# Substitutions in a nanobody against Rpn11

The target was the proteasome-associated protease Rpn11 from Geoglobus acetivorans: MQLSEDMVVKFKISKKVWDFLRSVVQSDFERCGLLFGRGDVVLQAIEIENIRKSPVEFELSPLESLKAFEEAEEKNLEVVGVWHTHLQNATPSAKDIQGMKNFPGLWIISSRKEIRGYVLEREVLEVELEII

The starting nanobody, numbered sequentially along its chain, was: QVKLEESGGGLVQAGGSLRLSCAASERIDPNYGMAWFRQAPGAEREFVAVIRWFLGTTYYADSVKGRFTISRDNAKVTVYLQMNNLKREDTAVYFCAVARYRGKGLRPEDVDYWGQGTQVTVSS

Predicted complex (target, then binder):
Amino acid sequence: MQLSEDMVVKFKISKKVWDFLRSVVQSDFERCGLLFGRGDVVLQAIEIENIRKSPVEFELSPLESLKAFEEAEEKNLEVVGVWHTHLQNATPSAKDIQGMKNFPGLWIISSRKEIRGYVLEREVLEVELEII
Amino acid sequence: QVKLEESGGGLVQAGGSLRLSCAASERIDPNYGMAWFRQAPGAEREFVAVIRWFLGTTYYADSVKGRFTISRDNAKVTVYLQMNNLKREDTAVYFCAVARYRGKGLRPEDVDYWGQGTQVTVSS
């Protein structure tokens, strides 16, 4: 079994999406949204209302999420993952890991110091984000 | 490879109810939905209901709207079909399906994985 070569450890991210994620700054609540693209390439990020209105957790608005899916489908894009902000570091919390169990895909956490990406396989794995 | 296991079919009188279940062997990709189709003798498989896995939003064929409810248990990776006020024309083999979902209904050719089916028979 060639397991190391079968793991997705890299995602490509457009400069436009990267610049957007660097620009988001959490203030009162975690900001969050969806990532769209194709396969392991992220081409669009869309901010979605955090209906938790919480500085330490998030829940995407169902209505805004549905609209985002519909718009992405019109562009022949698919959901690749989710993103959200932390105040300090970009390490996933226990709540984030629980979310990854229910919603497989790329999870990007953006903080003022760093942007990091993760996937959940048997355990949380940090992925490489390659700007293209 | 996703494997699908249906249960809950059987014989029921018209006006009665049944609940179907279908468990998937793996987590469902967020671009996918789980759906129910049905096939009456001599007919093509027809779409019944779908739930978009990530969002939990649903869509129903007109013939079952208001009588059937699709739901999911994310942790168990299981979809359910609650069928109320059953009619003779609901008699069919019901198939669980997993498909890339782009909203609205699905066609059989859109399906990536099928279950083996469970018989529902509505007697008058």

All structures and binding effects were predicted by computation rather than measured.

1. We begin with P30M/W53L/T57I. The binder's P30, in CDR1, rested against target V79 and P104, while W53 and T57 in CDR2 had no steady partner. Basically, the three substitutions pushed predicted binding downward, and the starting design remained the current lead. The variant could not be placed reliably on the target, and no one substitution could be blamed.

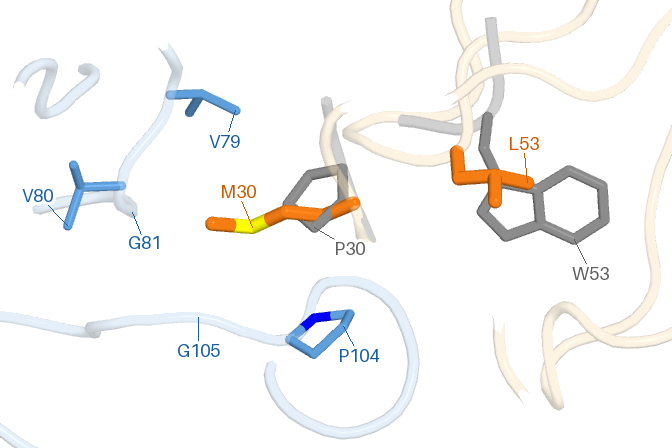
P30M and W53L near target V79, G81 and P104, with old side chains gray, new ones orange and target residues blue. These views use one predicted model apiece and draw its polar contacts as dashes; only those that persist from model to model count as bonds in the text.

2. Next came T57I alone, replacing a CDR2 threonine that made no lasting contact. With it in place, the binder was expected to bind far worse than the current lead, and no dependable binding mode emerged. Isoleucine trades a hydroxyl for hydrocarbon bulk, but the contacts did not explain the loss.

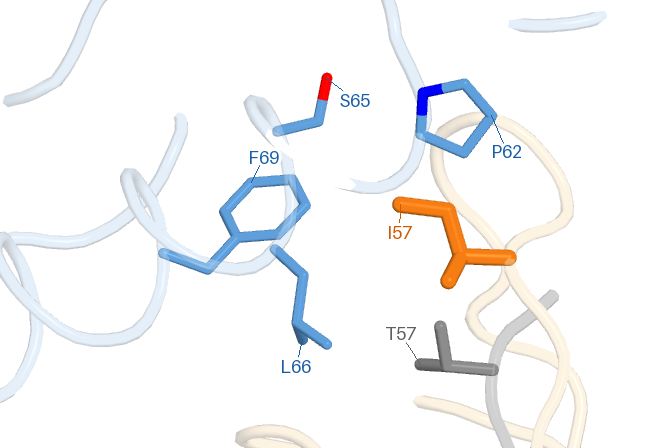
T57I beside target P62, S65, L66 and F69.

3. N31E/R52L/L55F changed three contacting residues. In CDR1, N31 hydrogen-bonded to the backbone of target V79. In CDR2, R52 formed a salt bridge with target E73, and L55 lay against the target helix at S65, L66 and F69. For this variant, predicted affinity fell sharply, and its placement was uncertain. Removing a positive charge and adding a negative one near target glutamates may have hurt, as may the larger ring at position 55.

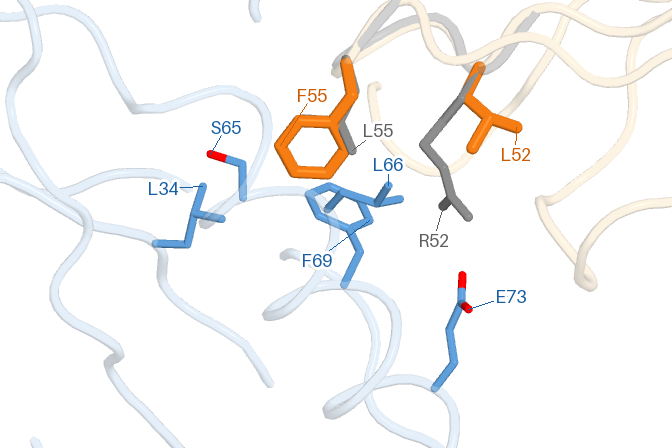
L55F and R52L, laid onto the earlier design's pose, with target L34, S65, L66, F69 and E73.

4. I28L/D29T/P30M rewrote a stretch of CDR1. I28 grazed target P104, D29 had no stable contact, and P30 sat on target V79 and P104. According to the prediction, this variant bound better, and it became the current lead. T29 now met target P104, while M30 reached across target V79, G81, V82, F103, P104 and W107 and made a main-chain hydrogen bond with the P104 backbone. Methionine offers a long, flexible hydrophobic side chain and the backbone NH that proline lacks, so it plausibly contributed, although it was not tested alone. Elsewhere, the binder's N31 moved its hydrogen bond from target V79 to E78, F54 gained target V82, T57 gained target L66, and R27 lost its bonds to the target backbone at M100 and L120.

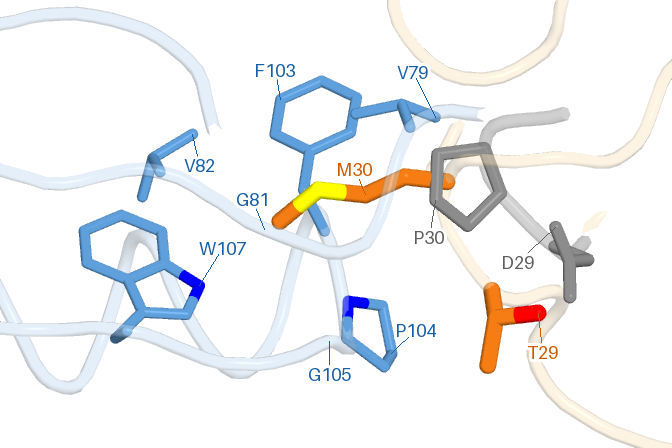
P30M and D29T among target V79, G81, V82, F103, P104 and W107.

5. W53L/A99G/G103S involved the margins of the interface. W53 brushed target N102 and F103; in CDR3, A99 had no regular partner and G103 just reached target E73. Basically, the combination pushed computed binding far downward, leaving no trustworthy pose. Losing a large ring and relocating a glycine might have reshaped the loops, but such light contacts offered little explanation.

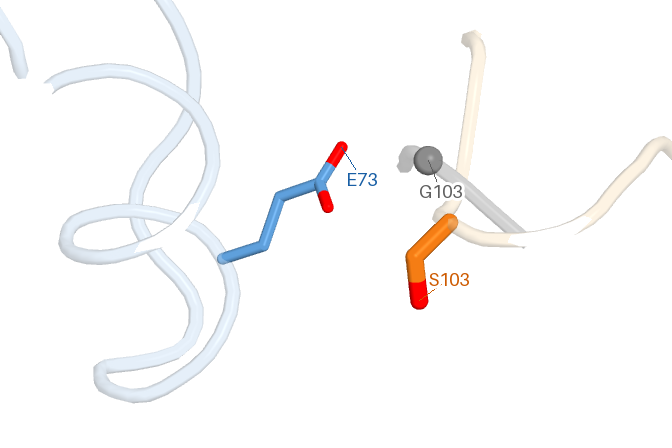
G103S beside target E73.

6. W53L/T57I/G103S revisited the lightly touching W53 and G103, along with T57, which now leaned on target L66. With these in place, the binder was predicted to bind worse than the current lead. L53 skimmed target F103, I57 packed against target L66 and F69, and S103 hydrogen-bonded to target E73. However, R52 lost its salt bridge to that glutamate, and M30 lost packing against target P104 and W107. Those losses may have outweighed the gains.

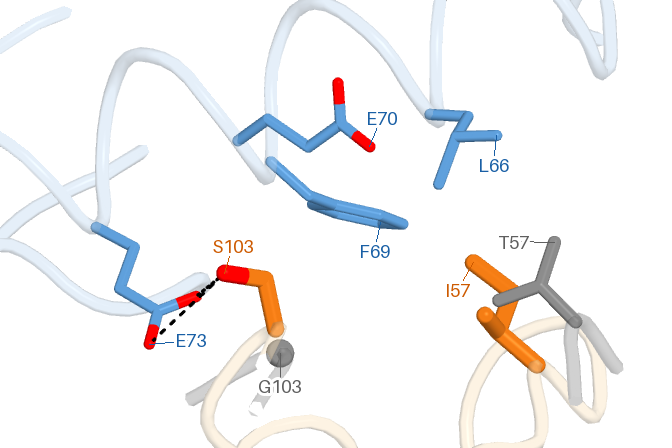
G103S and T57I along target L66, F69, E70 and E73.

7. In G33S/G103S/L106Y, neither G33 in CDR1 nor L106 in CDR3 had a steady contact, and G103 only grazed target E73. For this variant, modelled affinity rose, making it the current lead. S103 hydrogen-bonded to target E73 through both backbone and side chain, and the binder's Y101 settled against target F69 and E73. M30 again lost packing with target P104 and W107, and R52 left target F69. Serine's hydroxyl suits a carboxylate, but G103S had also appeared in two losing variants, so any benefit probably depended on context. S33 and Y106 found no steady partners, though they could have acted indirectly.

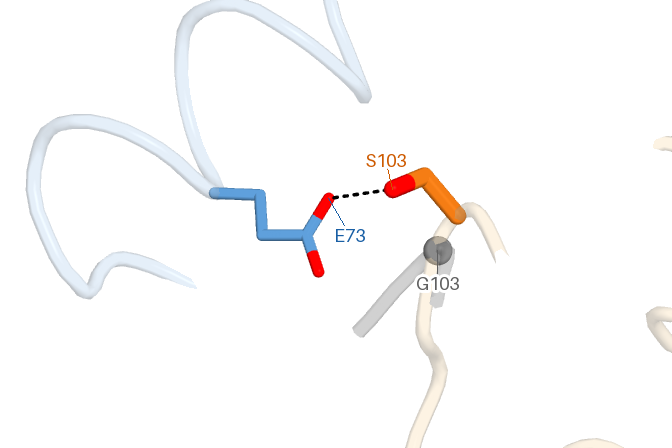
G103S with target E73.

8. R52S shortened a CDR2 arginine that had once paired with target E73 but by now held no steady contact. According to the prediction, this variant bound better, and it became the current lead. S52 had no partner either, but M30 recovered its packing with target P104 and W107, while Y101 lost target E73. Perhaps removing a long, idle side chain let the loops seat more comfortably.

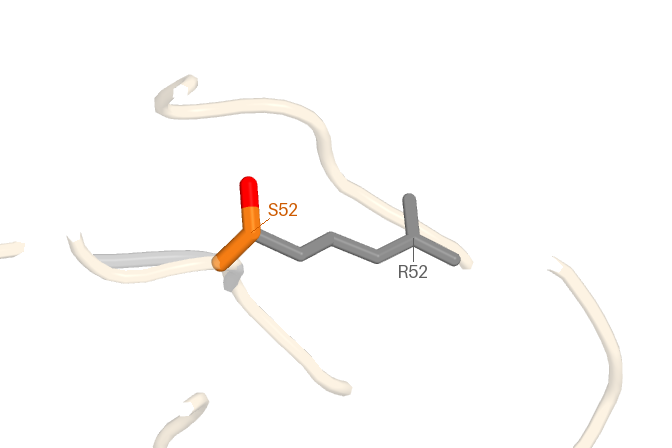
R52S, with no target residue close enough to be drawn.

9. N31T replaced the CDR1 asparagine that lay against target E78 and hydrogen-bonded to it. Basically, this one substitution drove predicted binding steeply downward, with no reliable complex. Threonine is also polar, but it is shorter and branches near the backbone, which suggested that the reach and geometry of the amide mattered.

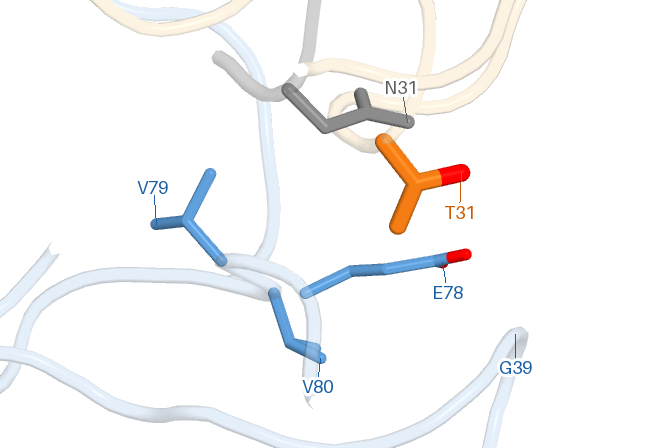
N31T near target G39, E78, V79 and V80.

10. L28T/T57R/Y101L spanned all three loops. L28 and T57 lightly touched target P104 and L66, respectively, and Y101 packed against target F69. With these substitutions, the binder was expected to bind far worse than the current lead, and its position was unresolved. Losing an aromatic contact or bringing a charge beside a hydrophobic patch could each have been costly.

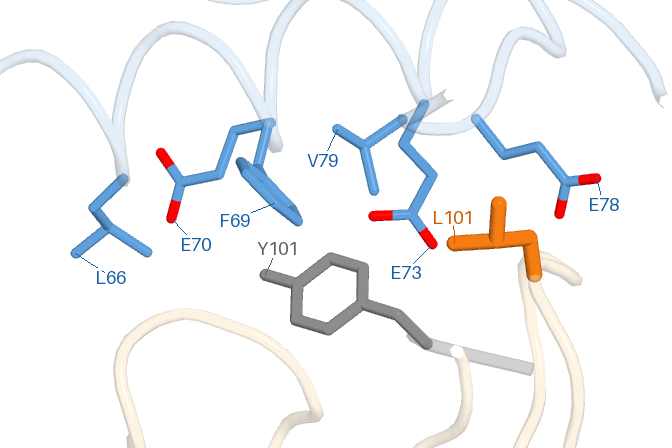
Y101L, laid onto the earlier design's pose, near target L66, F69, E73 and V79.

11. M30K/L55F/R100S altered M30 in its hydrophobic pocket, L55 on the target helix, and R100, the CDR3 residue salt-bridged to target E78. For this variant, computed affinity fell far below that of the current lead, and no convincing pose was found. Burying a lysine, enlarging position 55 and removing a salt bridge were all plausible causes.

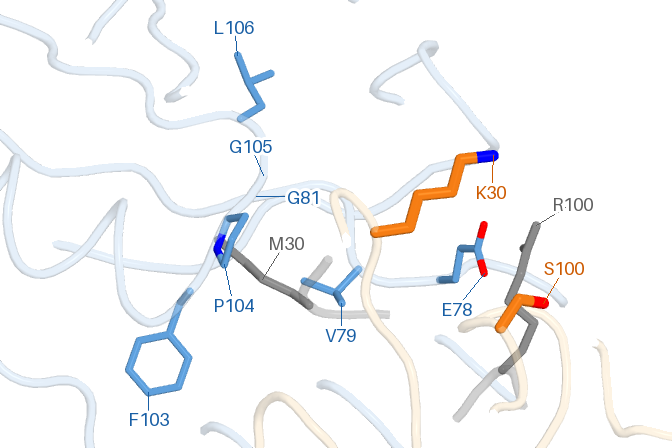
M30K and R100S, laid onto the earlier design's pose, near target E78, V79, F103 and P104.

12. L28I restored the original CDR1 residue where leucine only brushed target P104. According to the prediction, it bound about as well as the current lead, which was kept. I28 made the same glancing contact, and M30 lost packing with target P104 and W107. This peripheral position apparently accepted either isomer, and those two packing contacts did not seem decisive alone.

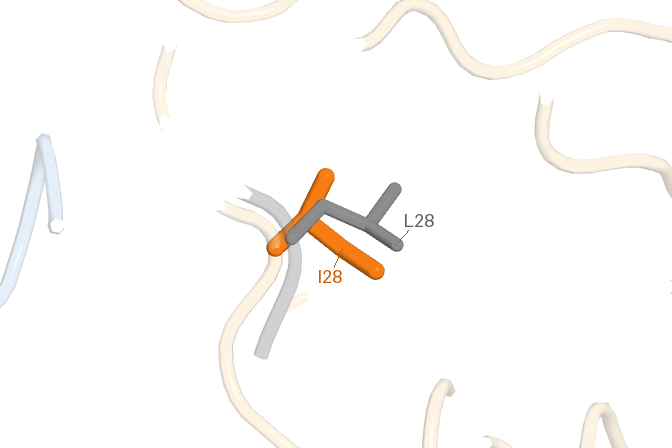
L28I, with no target residue near enough to appear.

13. L55F now came alone, replacing the CDR2 leucine that rested on target S65, L66 and F69. Basically, it pushed predicted binding far below that of the current lead. F55 kept target S65 and F69 but lost L66, and M30 lost packing with target P104 and W107. The rigid ring probably fitted the helix less well than leucine, which may also have burdened the two earlier variants carrying it.

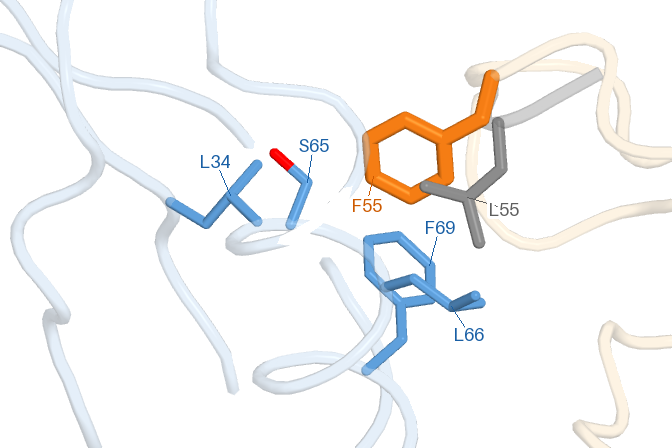
L55F with target L34, S65, L66 and F69.

14. R27K exchanged one basic residue for another in CDR1, where arginine lay against target P104 and hydrogen-bonded to the backbone of target E121. With lysine in place, the binder was expected to bind about the same, and the current lead stayed. K27 preserved both interactions, suggesting that either long hydrogen-bond donor could serve.

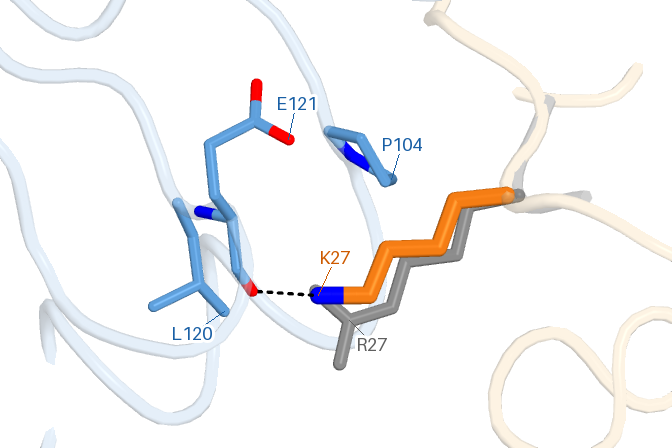
R27K near target P104, L120 and E121.

15. R27Y/M30W/L55I changed that same arginine, the methionine nestled among target V79, F103 and W107, and the leucine on the target helix. For this variant, predicted affinity fell sharply relative to the current lead, with no secure placement. Tryptophan may have overfilled the pocket, tyrosine may have missed the backbone bond, or isoleucine's branching may have disturbed packing; these effects could not be separated.

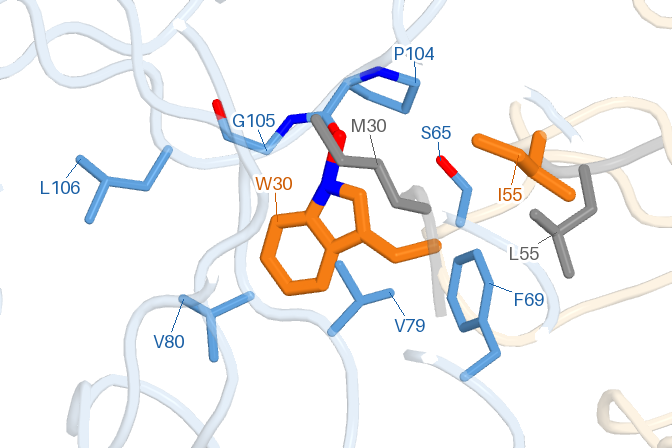
M30W and L55I near target S65, F69, V79 and P104.

The best design overall was variant 8, which carried I28L/D29T/P30M/G33S/R52S/G103S/L106Y and was predicted to bind far better than the start, with a confidently modelled interface.

Its sequence was: QVKLEESGGGLVQAGGSLRLSCAASERLTMNYSMAWFRQAPGAEREFVAVISWFLGTTYYADSVKGRFTISRDNAKVTVYLQMNNLKREDTAVYFCAVARYRSKGYRPEDVDYWGQGTQVTVSS

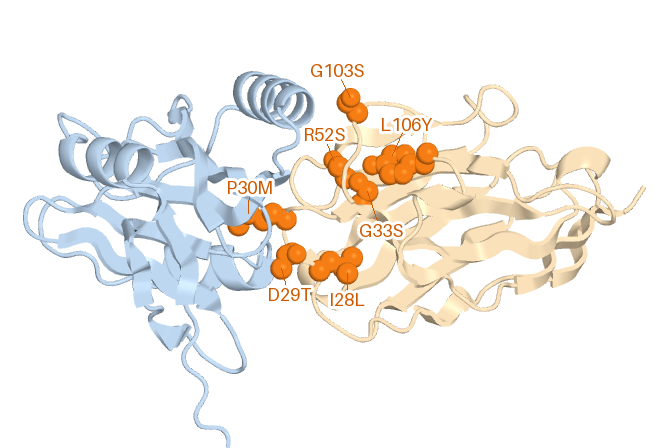
The final complex, with the target pale blue, the binder pale orange and side chains that differ from the start as orange spheres.

So what did Rpn11 want from a binder? The predictions favored closely fitted hydrophobic side chains on two neighboring surfaces. A flexible methionine at binder position 30 occupied the pocket around target V79, V82, F103 and W107 and bonded to the target's P104 backbone. The binder's F54, L55 and Y101, two aromatics and a leucine, gathered around F69 on the target helix.

Around that core, the predictions favored polar partners for the target's glutamates: N31 and a positive R100 for target E78, and S103 for target E73. The binder's R27 and framework N74 bonded to the target backbone at E121 and N102, respectively. Serine was preferred to an unpaired arginine at binder position 52, while lysine at 27 and isoleucine at 28 were tolerated.

The clearest substitutions to avoid were N31T, L55F and, at least in the starting design, T57I, each predicted to be very costly alone. Charge or extra bulk at binder position 30 also looked unfavorable, although that evidence came only from combined substitutions.